# Substitutions in a nanobody against a NUDIX hydrolase

The target is a NUDIX hydrolase from Clostridiaceae: MKYLEKTLEEKNQFKGKIITLDIKTVELPNGKISEREIVKHPGGVAILAYKTDDTIILVEQFRSPIEKNLLEIPAGKLEKGEDIETCCRRELEEETGYKAGRITFLGKIVTSPGFCDECIYIFKAEDLYEGQIGGDEDEFINLYEVEVEKVKDMIKKGEIIDAKTISAFMLI

The starting nanobody, numbered sequentially rather than by an antibody scheme: QLQLVESGGGLVQAGGSMRLSCAASGSIRDDVVGWHRQAPGKQRELVAAIVFGATNYDDSVKGRFTISRDNTKNTVYLQMNSLKVEDTAVYYCARRNFYPPGEPYWGQGTQVTVSS

Modelled complex:
């Protein structure tokens, strides 16, 4: 243990379909007792999917917590016991309709470590080809292609603000 | 409320080129804007869309059509090259809010006829 905050008790407050909220009672390094609000999340994958050597796929995603549409790289949650590479291939196909001939792990990020244990595993996907999806025209209408260099400009302009998408561009 | 006016349609020979324009009565800077088309007896289908610098093209037009926009003129363009008879349709300009999301607004359409 590096130490800092010793867990004395952890009590569940809410168990939802996706997240669990717990209250931890902790002993601080100075011996004082405090509480921590902890959200547990299964984590997920995010996929920097190259349609060509310099063009990637973005999806239009409505995000209820902020009531906004965002442009994001394809992403999805890990299922219980699911290997991250399996999740990457499954979510890529579900989000874009494509399979990848090659995937490469780029890195891991934590999203809100002050209160949530969510990790996102970021992959690069290349040599895309059509797969099989439960086809919906709306899903294909929400897919966009964009040059990598233009994405960097869009991030600087605040047109892309999704953290995992921005992070992916720092890992390549 | 918001008006979209298409122009540039007409008759063109197969293999030719044509440029459609869509003038909006208000700002399109933060919108999803695009083009759909409807051939006789078929459903309206997406041709191309653009939001900021990101584009979406139907596979049947990829490499032949280019969507672009001029935010200072509130105008969306569709450059159509290497036209085929099957591109014959009424082309509709469409606009929807990206943030917050909303229903699309449609232009009245412009006829594109490609002759062999």
């Amino acid at each position: 243990m590096k130490y800092l905050e010793k867990t004395l008790e952890e009590k569940n407050q809410f168990k939802g379909k996706i997240i669990t909220l717990d209250i931890k009672t902790v002993e601080l390094p100075n011996g004082k007792i405090s509480e921590r609000e902890i959200v547990k999340h299964p984590g997920g994958v995010a996929i920097l999917a190259y349609k060509t050597d310099d063009t990637i796929i973005l999806v239009e995603q409505f995000r209820s917590p902020i009531e906004k549409n965002l442009l994001e790289i394809p992403a999805g949650k890990l299922e219980k016991g699911e290997d991250i590479e399996t999740c990457c291939r499954r979510e890529l196909e579900e989000e874009t309709g494509y399979k990848a001939g090659r995937i490469t792990f780029l890195g891991k990020i934590v999203t809100s470590p002050g209160f949530c244990d969510e990790c996102i595993y970021i992959f690069k996907a290349e040599d895309l080809y059509e797969g099989q999806i439960g086809g919906d025209e709306d899903e294909f209408i929400n897919l966009y292609e964009v040059e990598v260099e233009k994405v960097k400009d869009m991030i600087k302009k605040g047109e892309i603000i999704d953290a995992k998408t921005i992070s992916a561009f720092m890992l390549i | 409320q918001l008006q979209l006016v298409e122009s540039g349609g007409g008759l063109v020979q197969a293999g030719g080129s044509m440029r459609l324009s869509c003038a909006a009565s208000g700002s399109i800077r933060d919108d999803v804007v695009g083009w759909h088309r409807q051939a006789p007896g078929k459903q309206r289908e997406l041709v191309a869309a653009i939001v900021f610098g990101a584009t979406n093209y139907d596979d049947s037009v990829k490499g032949r059509f280019t969507i672009s926009r001029d935010n200072t003129k509130n105008t969306v363009y569709l450059q159509m090259n290497s036209l085929k008879v099957e591109d014959t349709a009424v082309y509709y300009c469409a606009r929807r809010n990206f943030y917050p999301p909303g229903e699309p607004y449609w232009g009245q359409g412009t006829q594109v006829t490609v002759s062999s």

Every structure and binding outcome here is a computed prediction, with no experimental measurement behind it.

Step 1. The substitution of tyrosine 99 to tryptophan, in the binder's CDR3, is predicted to boost affinity. The tyrosine rests against target Lys68. The larger indole keeps that contact, reaches target Asn69 and Gly158, and hydrogen bonds to the Asn69 backbone. This wider reach probably outweighs the losses nearby, where binder Phe52 leaves target Met154 and binder Phe98 gives up its backbone hydrogen bond to Asn69. The variant becomes the current lead.

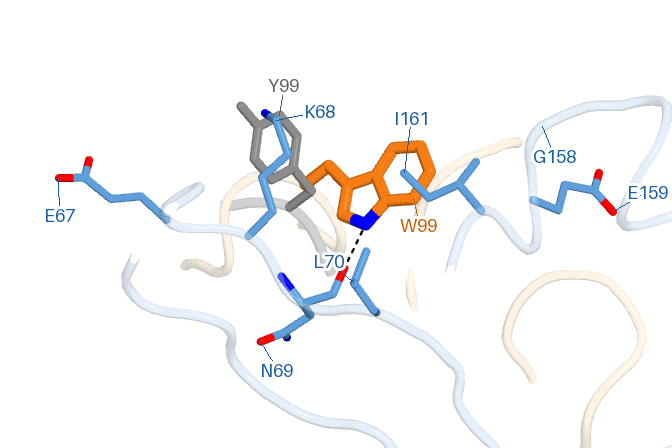
Tyrosine 99 to tryptophan, with the old side chain in gray, the new one in orange, and target residues including Lys68, Asn69 and Gly158 in blue. In every panel, a dashed line is a polar contact in that particular model; the text counts only contacts that most of the models share.

Step 2. With alanine 49 to valine and alanine 54 to arginine, both in CDR2, predicted engagement of the target wanes sharply. In the current lead, binder Ala54 sits against target Tyr144 and Ala49 just grazes it. Larger side chains may crowd that ring, but the variant cannot be placed reliably on the target, and neither substitution can be blamed alone. Both are dropped.

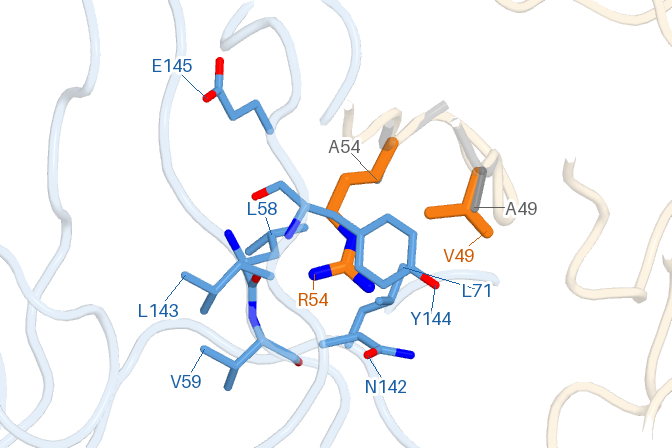
Alanine 49 to valine and alanine 54 to arginine, overlaid on the earlier pose near target Leu143, Tyr144 and Glu145.

Step 3. Phenylalanine 52 to asparagine in CDR2 and arginine 96 to lysine in CDR3, set against the current lead, give a large predicted advantage to the lead. Binder Phe52 lies against target Glu159, and binder Arg96 forms a salt bridge with target Glu60. Asparagine removes an aromatic surface, while lysine keeps the charge but lacks arginine's reach and broad hydrogen-bonding head. Either could matter, and the variant has no dependable pose to help separate them.

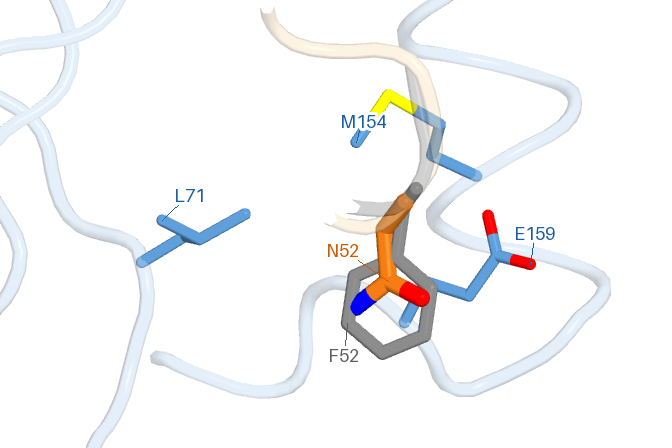
Phenylalanine 52 to asparagine, overlaid on the earlier pose with target Leu71, Met154 and Glu159.

Step 4. The binder bearing threonine 55 to histidine and arginine 96 to histidine is predicted to engage the target far less tightly than the current lead. Thr55, in CDR2, hydrogen bonds to target Glu145 backbone to backbone, which another residue could in principle also do. Histidine at 96 is short and mostly uncharged, so it is probably a poor partner for target Glu60. The modelled complex is too uncertain to confirm this, and neither substitution is kept.

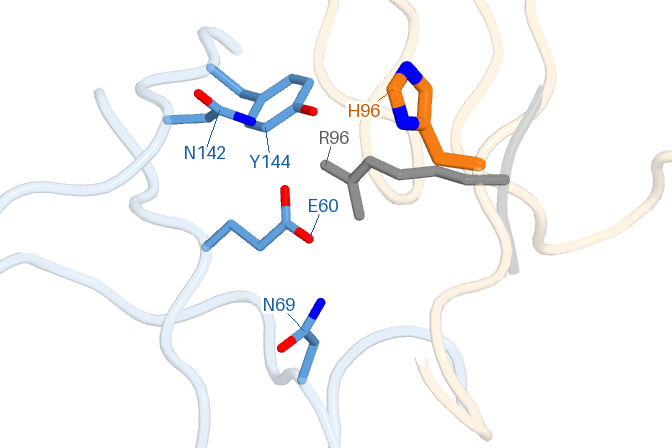
Arginine 96 to histidine, overlaid on the earlier pose with target Glu60, Asn69 and Tyr144.

Step 5. Together, valine 51 to leucine in CDR2 and proline 100 to tyrosine in CDR3 greatly boost predicted affinity. Leucine touches the same target residues as valine, Leu71 and Tyr144, and may fill the space between them better. Proline only brushes target Glu67, whereas tyrosine lies against target Lys68, whose long hydrocarbon stem suits an aromatic ring. Binder Phe52 regains target Met154, binder Ala54 reaches target Val146, and binder Phe98 recovers its backbone hydrogen bond to target Asn69, although the Trp99 side chain loses its hold on that residue. The credit belongs to the pair, and both enter the current lead.

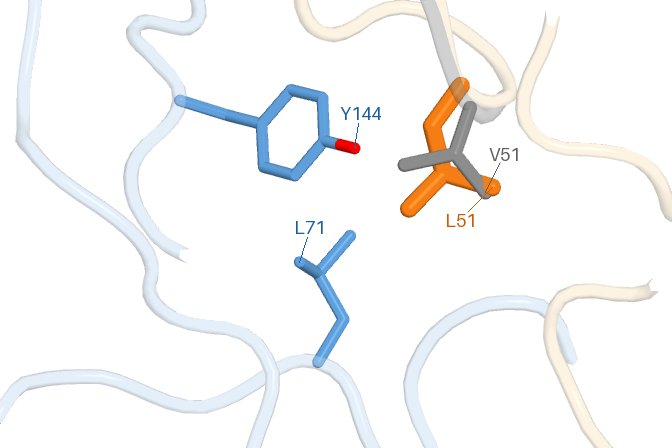
Valine 51 to leucine, with target Leu71 and Tyr144.

Step 6. With proline 104 to glutamine, predicted engagement persists essentially unchanged. This CDR3 position makes no lasting contact with the target as either residue, which probably explains why a flexible polar side chain can replace a rigid ring. The current lead keeps Pro104.

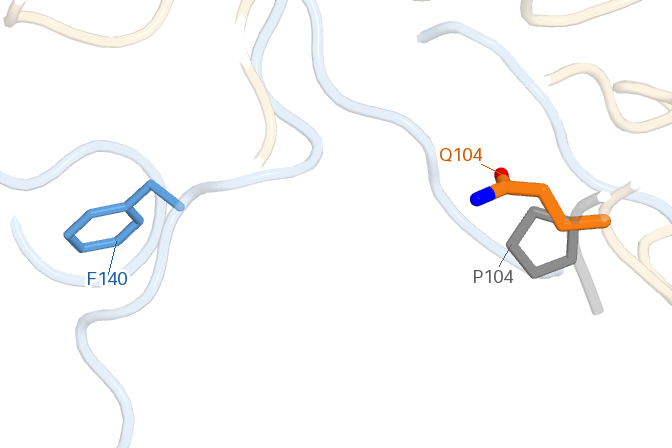
Proline 104 to glutamine, with target Phe140.

Step 7. Arginine 96 to glutamine versus the current lead comes out strongly in the lead's favor in the prediction. Glutamine can form hydrogen bonds but has no charge. The salt bridge to Glu60, on a target strand, disappears, and no stable contact replaces it. Because this substitution comes alone, it shows directly how much the modelled interface depends on binder Arg96.

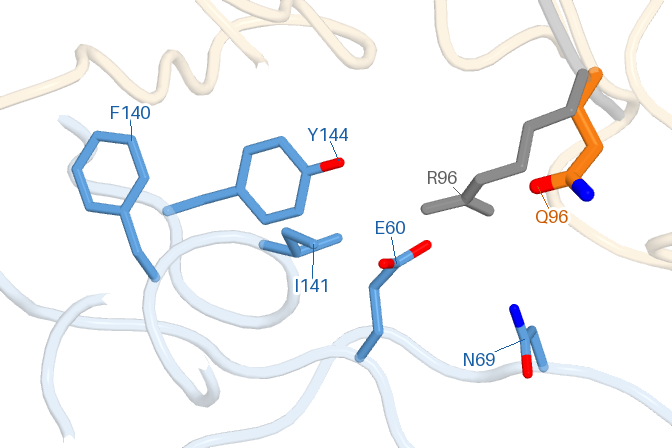
Arginine 96 to glutamine, with target Glu60, Asn69 and Tyr144.

Step 8. The binder bearing leucine 51 to isoleucine and arginine 96 to phenylalanine is expected to bind much less tightly than the current lead. Isoleucine, which branches closer to the backbone, keeps target Tyr144 but loses Leu71. Phenylalanine cannot pair with the charge of target Glu60 and finds no other consistent partner. Binder Phe52 and Ala54 also part from target Met154 and Val146, respectively. The cost may therefore be spread over both loops, and the variant is set aside.

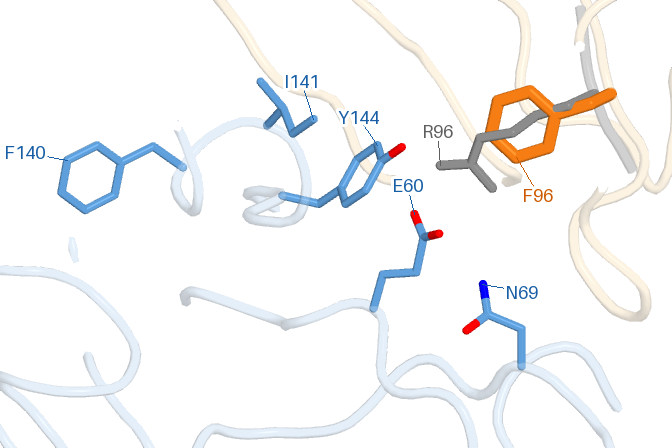
Arginine 96 to phenylalanine, with target Glu60, Phe140 and Tyr144.

Step 9. The substitutions valine 32 to leucine in CDR1 and alanine 54 to serine in CDR2 compromise predicted affinity. Val32 only skims target Glu60 and Tyr144, while leucine meets target Phe140. The more polar serine keeps target Val146 but loses Tyr144. Binder His36 and Asn56 gain contacts with the target loop at Phe140 and Ile141, but the hydrogen bonds from binder Thr55 and Asn56 to the backbones of target Glu145 and Leu143 break. Extra loop contact seems a poor trade for that grip on the strand, and the current lead stands.

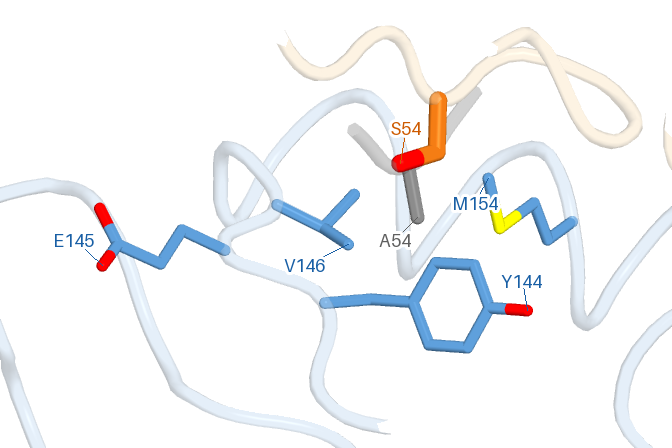
Alanine 54 to serine, with target Tyr144, Glu145 and Val146.

Step 10. With leucine 51 to phenylalanine, modelled engagement falls steeply. The ring still touches target Leu71 but no longer Tyr144. Binder Asn56 also loses Tyr144, binder Ala54 loses target Val146, and a salt bridge between binder Arg29 and target Glu159 breaks. Both side chains are hydrophobic, so shape is the likelier problem: a flat, rigid ring may not settle where leucine does without displacing its neighbors. Leu51 stays.

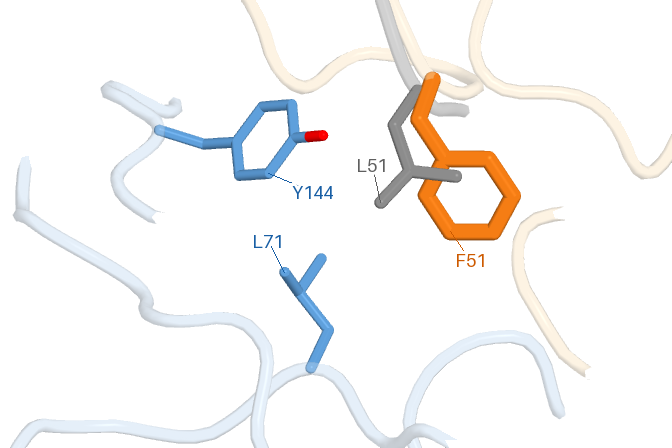
Leucine 51 to phenylalanine, with target Leu71 and Tyr144.

Step 11. Leucine 51 to valine with tyrosine 100 to aspartate, compared with the current lead, is roughly a predicted tie. Valine still spans target Leu71 and Tyr144, and binder Phe52 now touches Leu71 too. Aspartate stays against target Lys68 and adds a salt bridge to it. Both substitutions may be neutral, or one may offset the other. The current lead retains Leu51 and Tyr100.

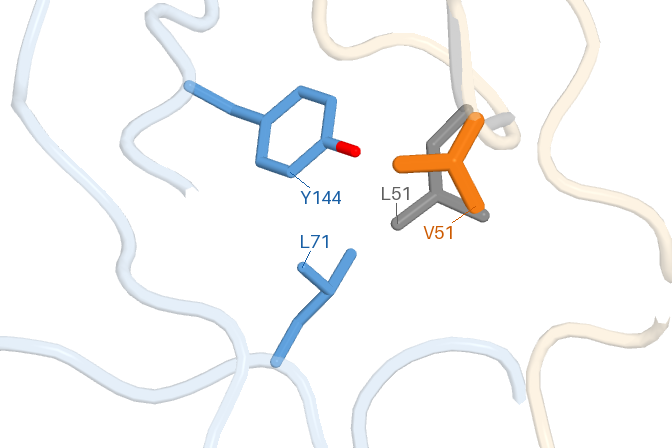
Leucine 51 to valine, with target Leu71 and Tyr144.

Step 12. The binder bearing tryptophan 99 to phenylalanine and tyrosine 100 to proline is predicted to hold the target far less tightly than the current lead. Trp99 contacts target Lys68, Leu70 and Glu159, and its backbone pairs with that of Asn69. The smaller phenylalanine merely leans on Lys68 and Asn69, while proline gives up the tyrosine's contact with Lys68. The contacts that binder Phe52, Ala54 and Phe98 gain in step 5 vanish as well, suggesting that this stretch of CDR3 helps seat CDR2. Neither substitution is carried forward.

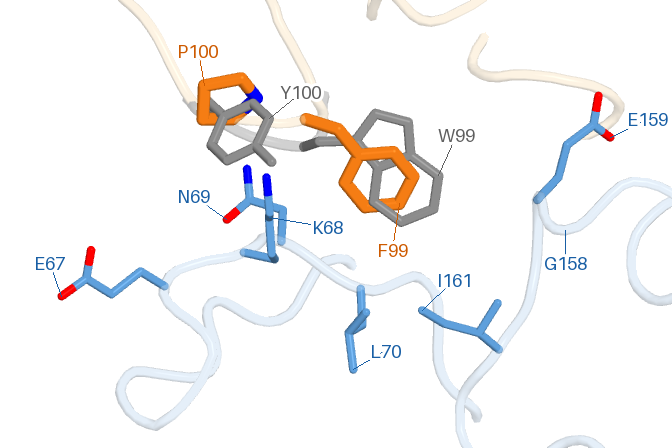
Tryptophan 99 to phenylalanine and tyrosine 100 to proline, with target Lys68, Asn69, Leu70 and Glu159.

Step 13. Changing phenylalanine 98 to lysine and tryptophan 99 to phenylalanine severely compromises predicted affinity. Binder Phe98 nestles among target Glu60, Asn69, Leu70 and Leu71. Lysine might seem a match for the glutamate, but it would also bring a charge beside the leucines, just as the neighboring ring shrinks. This remains an inference, since no trustworthy bound structure emerges. The current lead keeps Phe98 and Trp99.

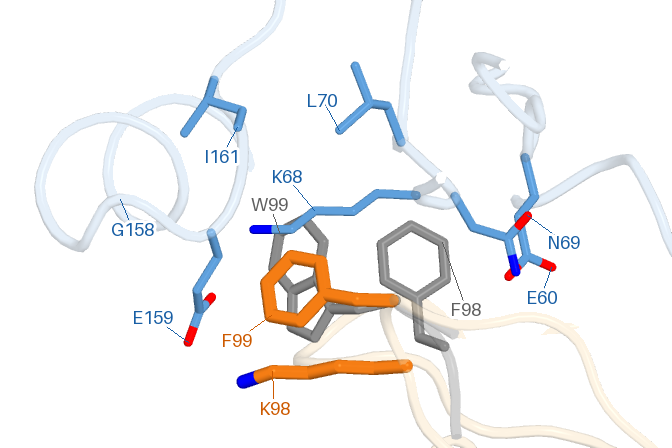
Phenylalanine 98 to lysine and tryptophan 99 to phenylalanine, overlaid on the earlier pose with target Glu60, Lys68, Asn69 and Leu70.

Step 14. With arginine 96 to serine, predicted engagement wanes. Serine is short and neutral, so the salt bridge to target Glu60 is lost and the position drops out of regular contact with the target. The penalty is milder than for glutamine, a difference the contacts do not explain. Arg96 remains.

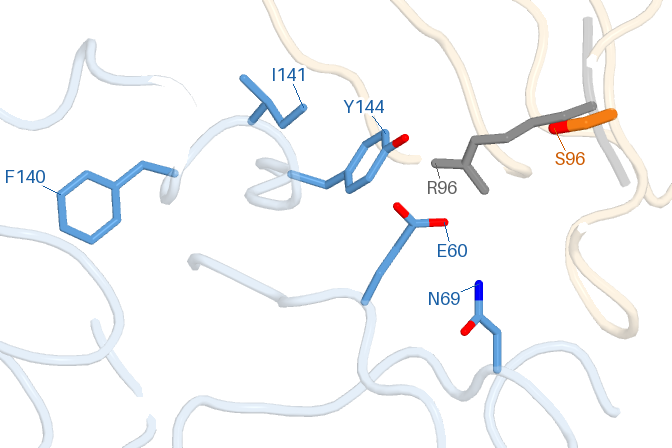
Arginine 96 to serine, with target Glu60, Asn69 and Tyr144.

Step 15. Glycine 53 to alanine and asparagine 56 to arginine, both in CDR2, weighed against the current lead, give the predicted advantage to the variant. Glycine scarcely reaches target Val146, Lys150 and Met154, whereas alanine's methyl group settles against Lys150 and Met154 on a target helix. In the lead, Asn56 touches target Tyr144 and hydrogen bonds to the Leu143 backbone. The longer arginine keeps Tyr144, lies along target Ile141, and bonds instead to the loop backbone at Phe140 and Ile141, whose carbonyls suit its donor groups. Either substitution could supply the gain, and both join the current lead.

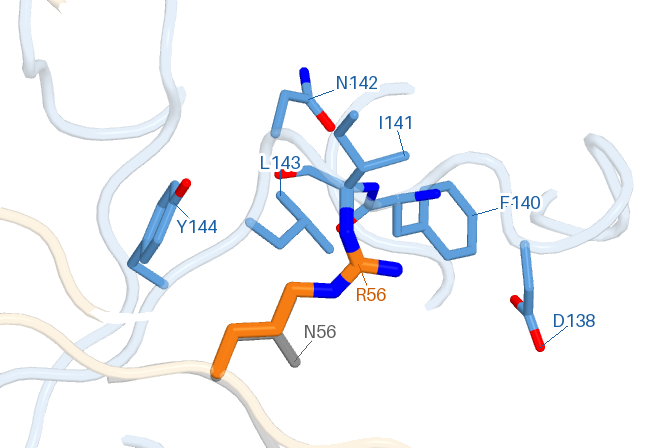
Asparagine 56 to arginine, with target Phe140, Ile141, Leu143 and Tyr144.

Step 16. The binder bearing leucine 51 to tryptophan and tryptophan 99 to asparagine is predicted to engage the target less tightly than the current lead. Trp51 keeps target Leu71 and reaches Met154 but, like phenylalanine, loses Tyr144. Asn99 preserves the backbone pairing with target Asn69 and adds a side-chain hydrogen bond there, yet forfeits the indole's contacts with target Leu70 and Glu159. Binder Ala53 and Ala54 also leave target Met154 and Val146. The new contacts apparently do not repay the lost packing, and the lead is unchanged.

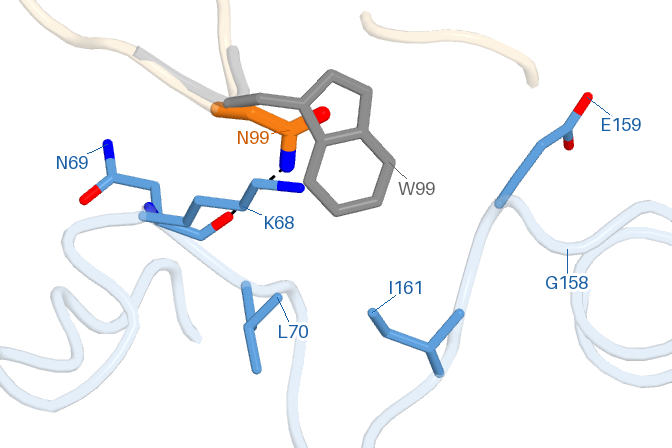
Tryptophan 99 to asparagine, with target Asn69, Leu70 and Glu159.

The best design overall comes from step 15 and carries Leu51, Ala53, Arg56, Trp99 and Tyr100. Its interface is modelled with confidence, and it is predicted to bind far better than the start: QLQLVESGGGLVQAGGSMRLSCAASGSIRDDVVGWHRQAPGKQRELVAAILFAATRYDDSVKGRFTISRDNTKNTVYLQMNSLKVEDTAVYYCARRNFWYPGEPYWGQGTQVTVSS

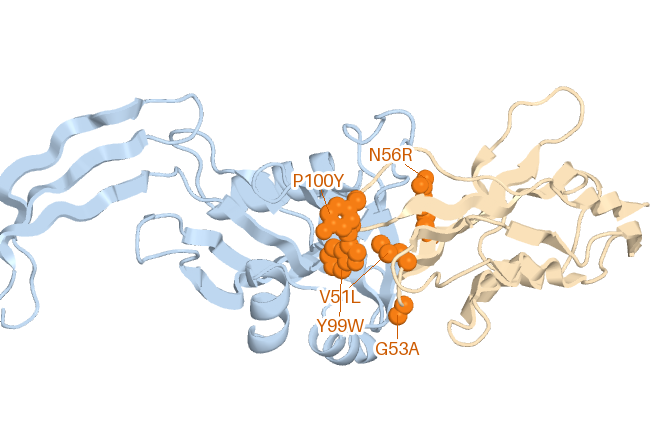
The whole final complex, with the target in pale blue, the binder in pale orange, and side chains that differ from the start as orange spheres.

Against this target, the predictions favor an interface carried by CDR3 and CDR2. In CDR3, the clearest preference is for arginine at 96, paired with target Glu60. Aromatic residues follow it: Phe98 against target Leu70 and Leu71, Trp99 against Leu70 and Glu159, and Tyr100 along Lys68. Aspartate at 100 is a plausible alternative, though it is seen only alongside Val51.

In CDR2, the predictions favor an aliphatic side chain at 51 that touches both target Leu71 and Tyr144. The best design also sets Phe52 against target Met154 and Glu159, small alanines at 53 and 54 against the helix and strand, the Thr55 backbone against target Glu145, and Arg56 against the loop backbone, although the evidence for these comes from paired substitutions. The predictions argue against removing the charge at 96 or placing an aromatic ring at 51 and, less directly, against shrinking Trp99, putting a charge at 98, or making 54 bulky or polar.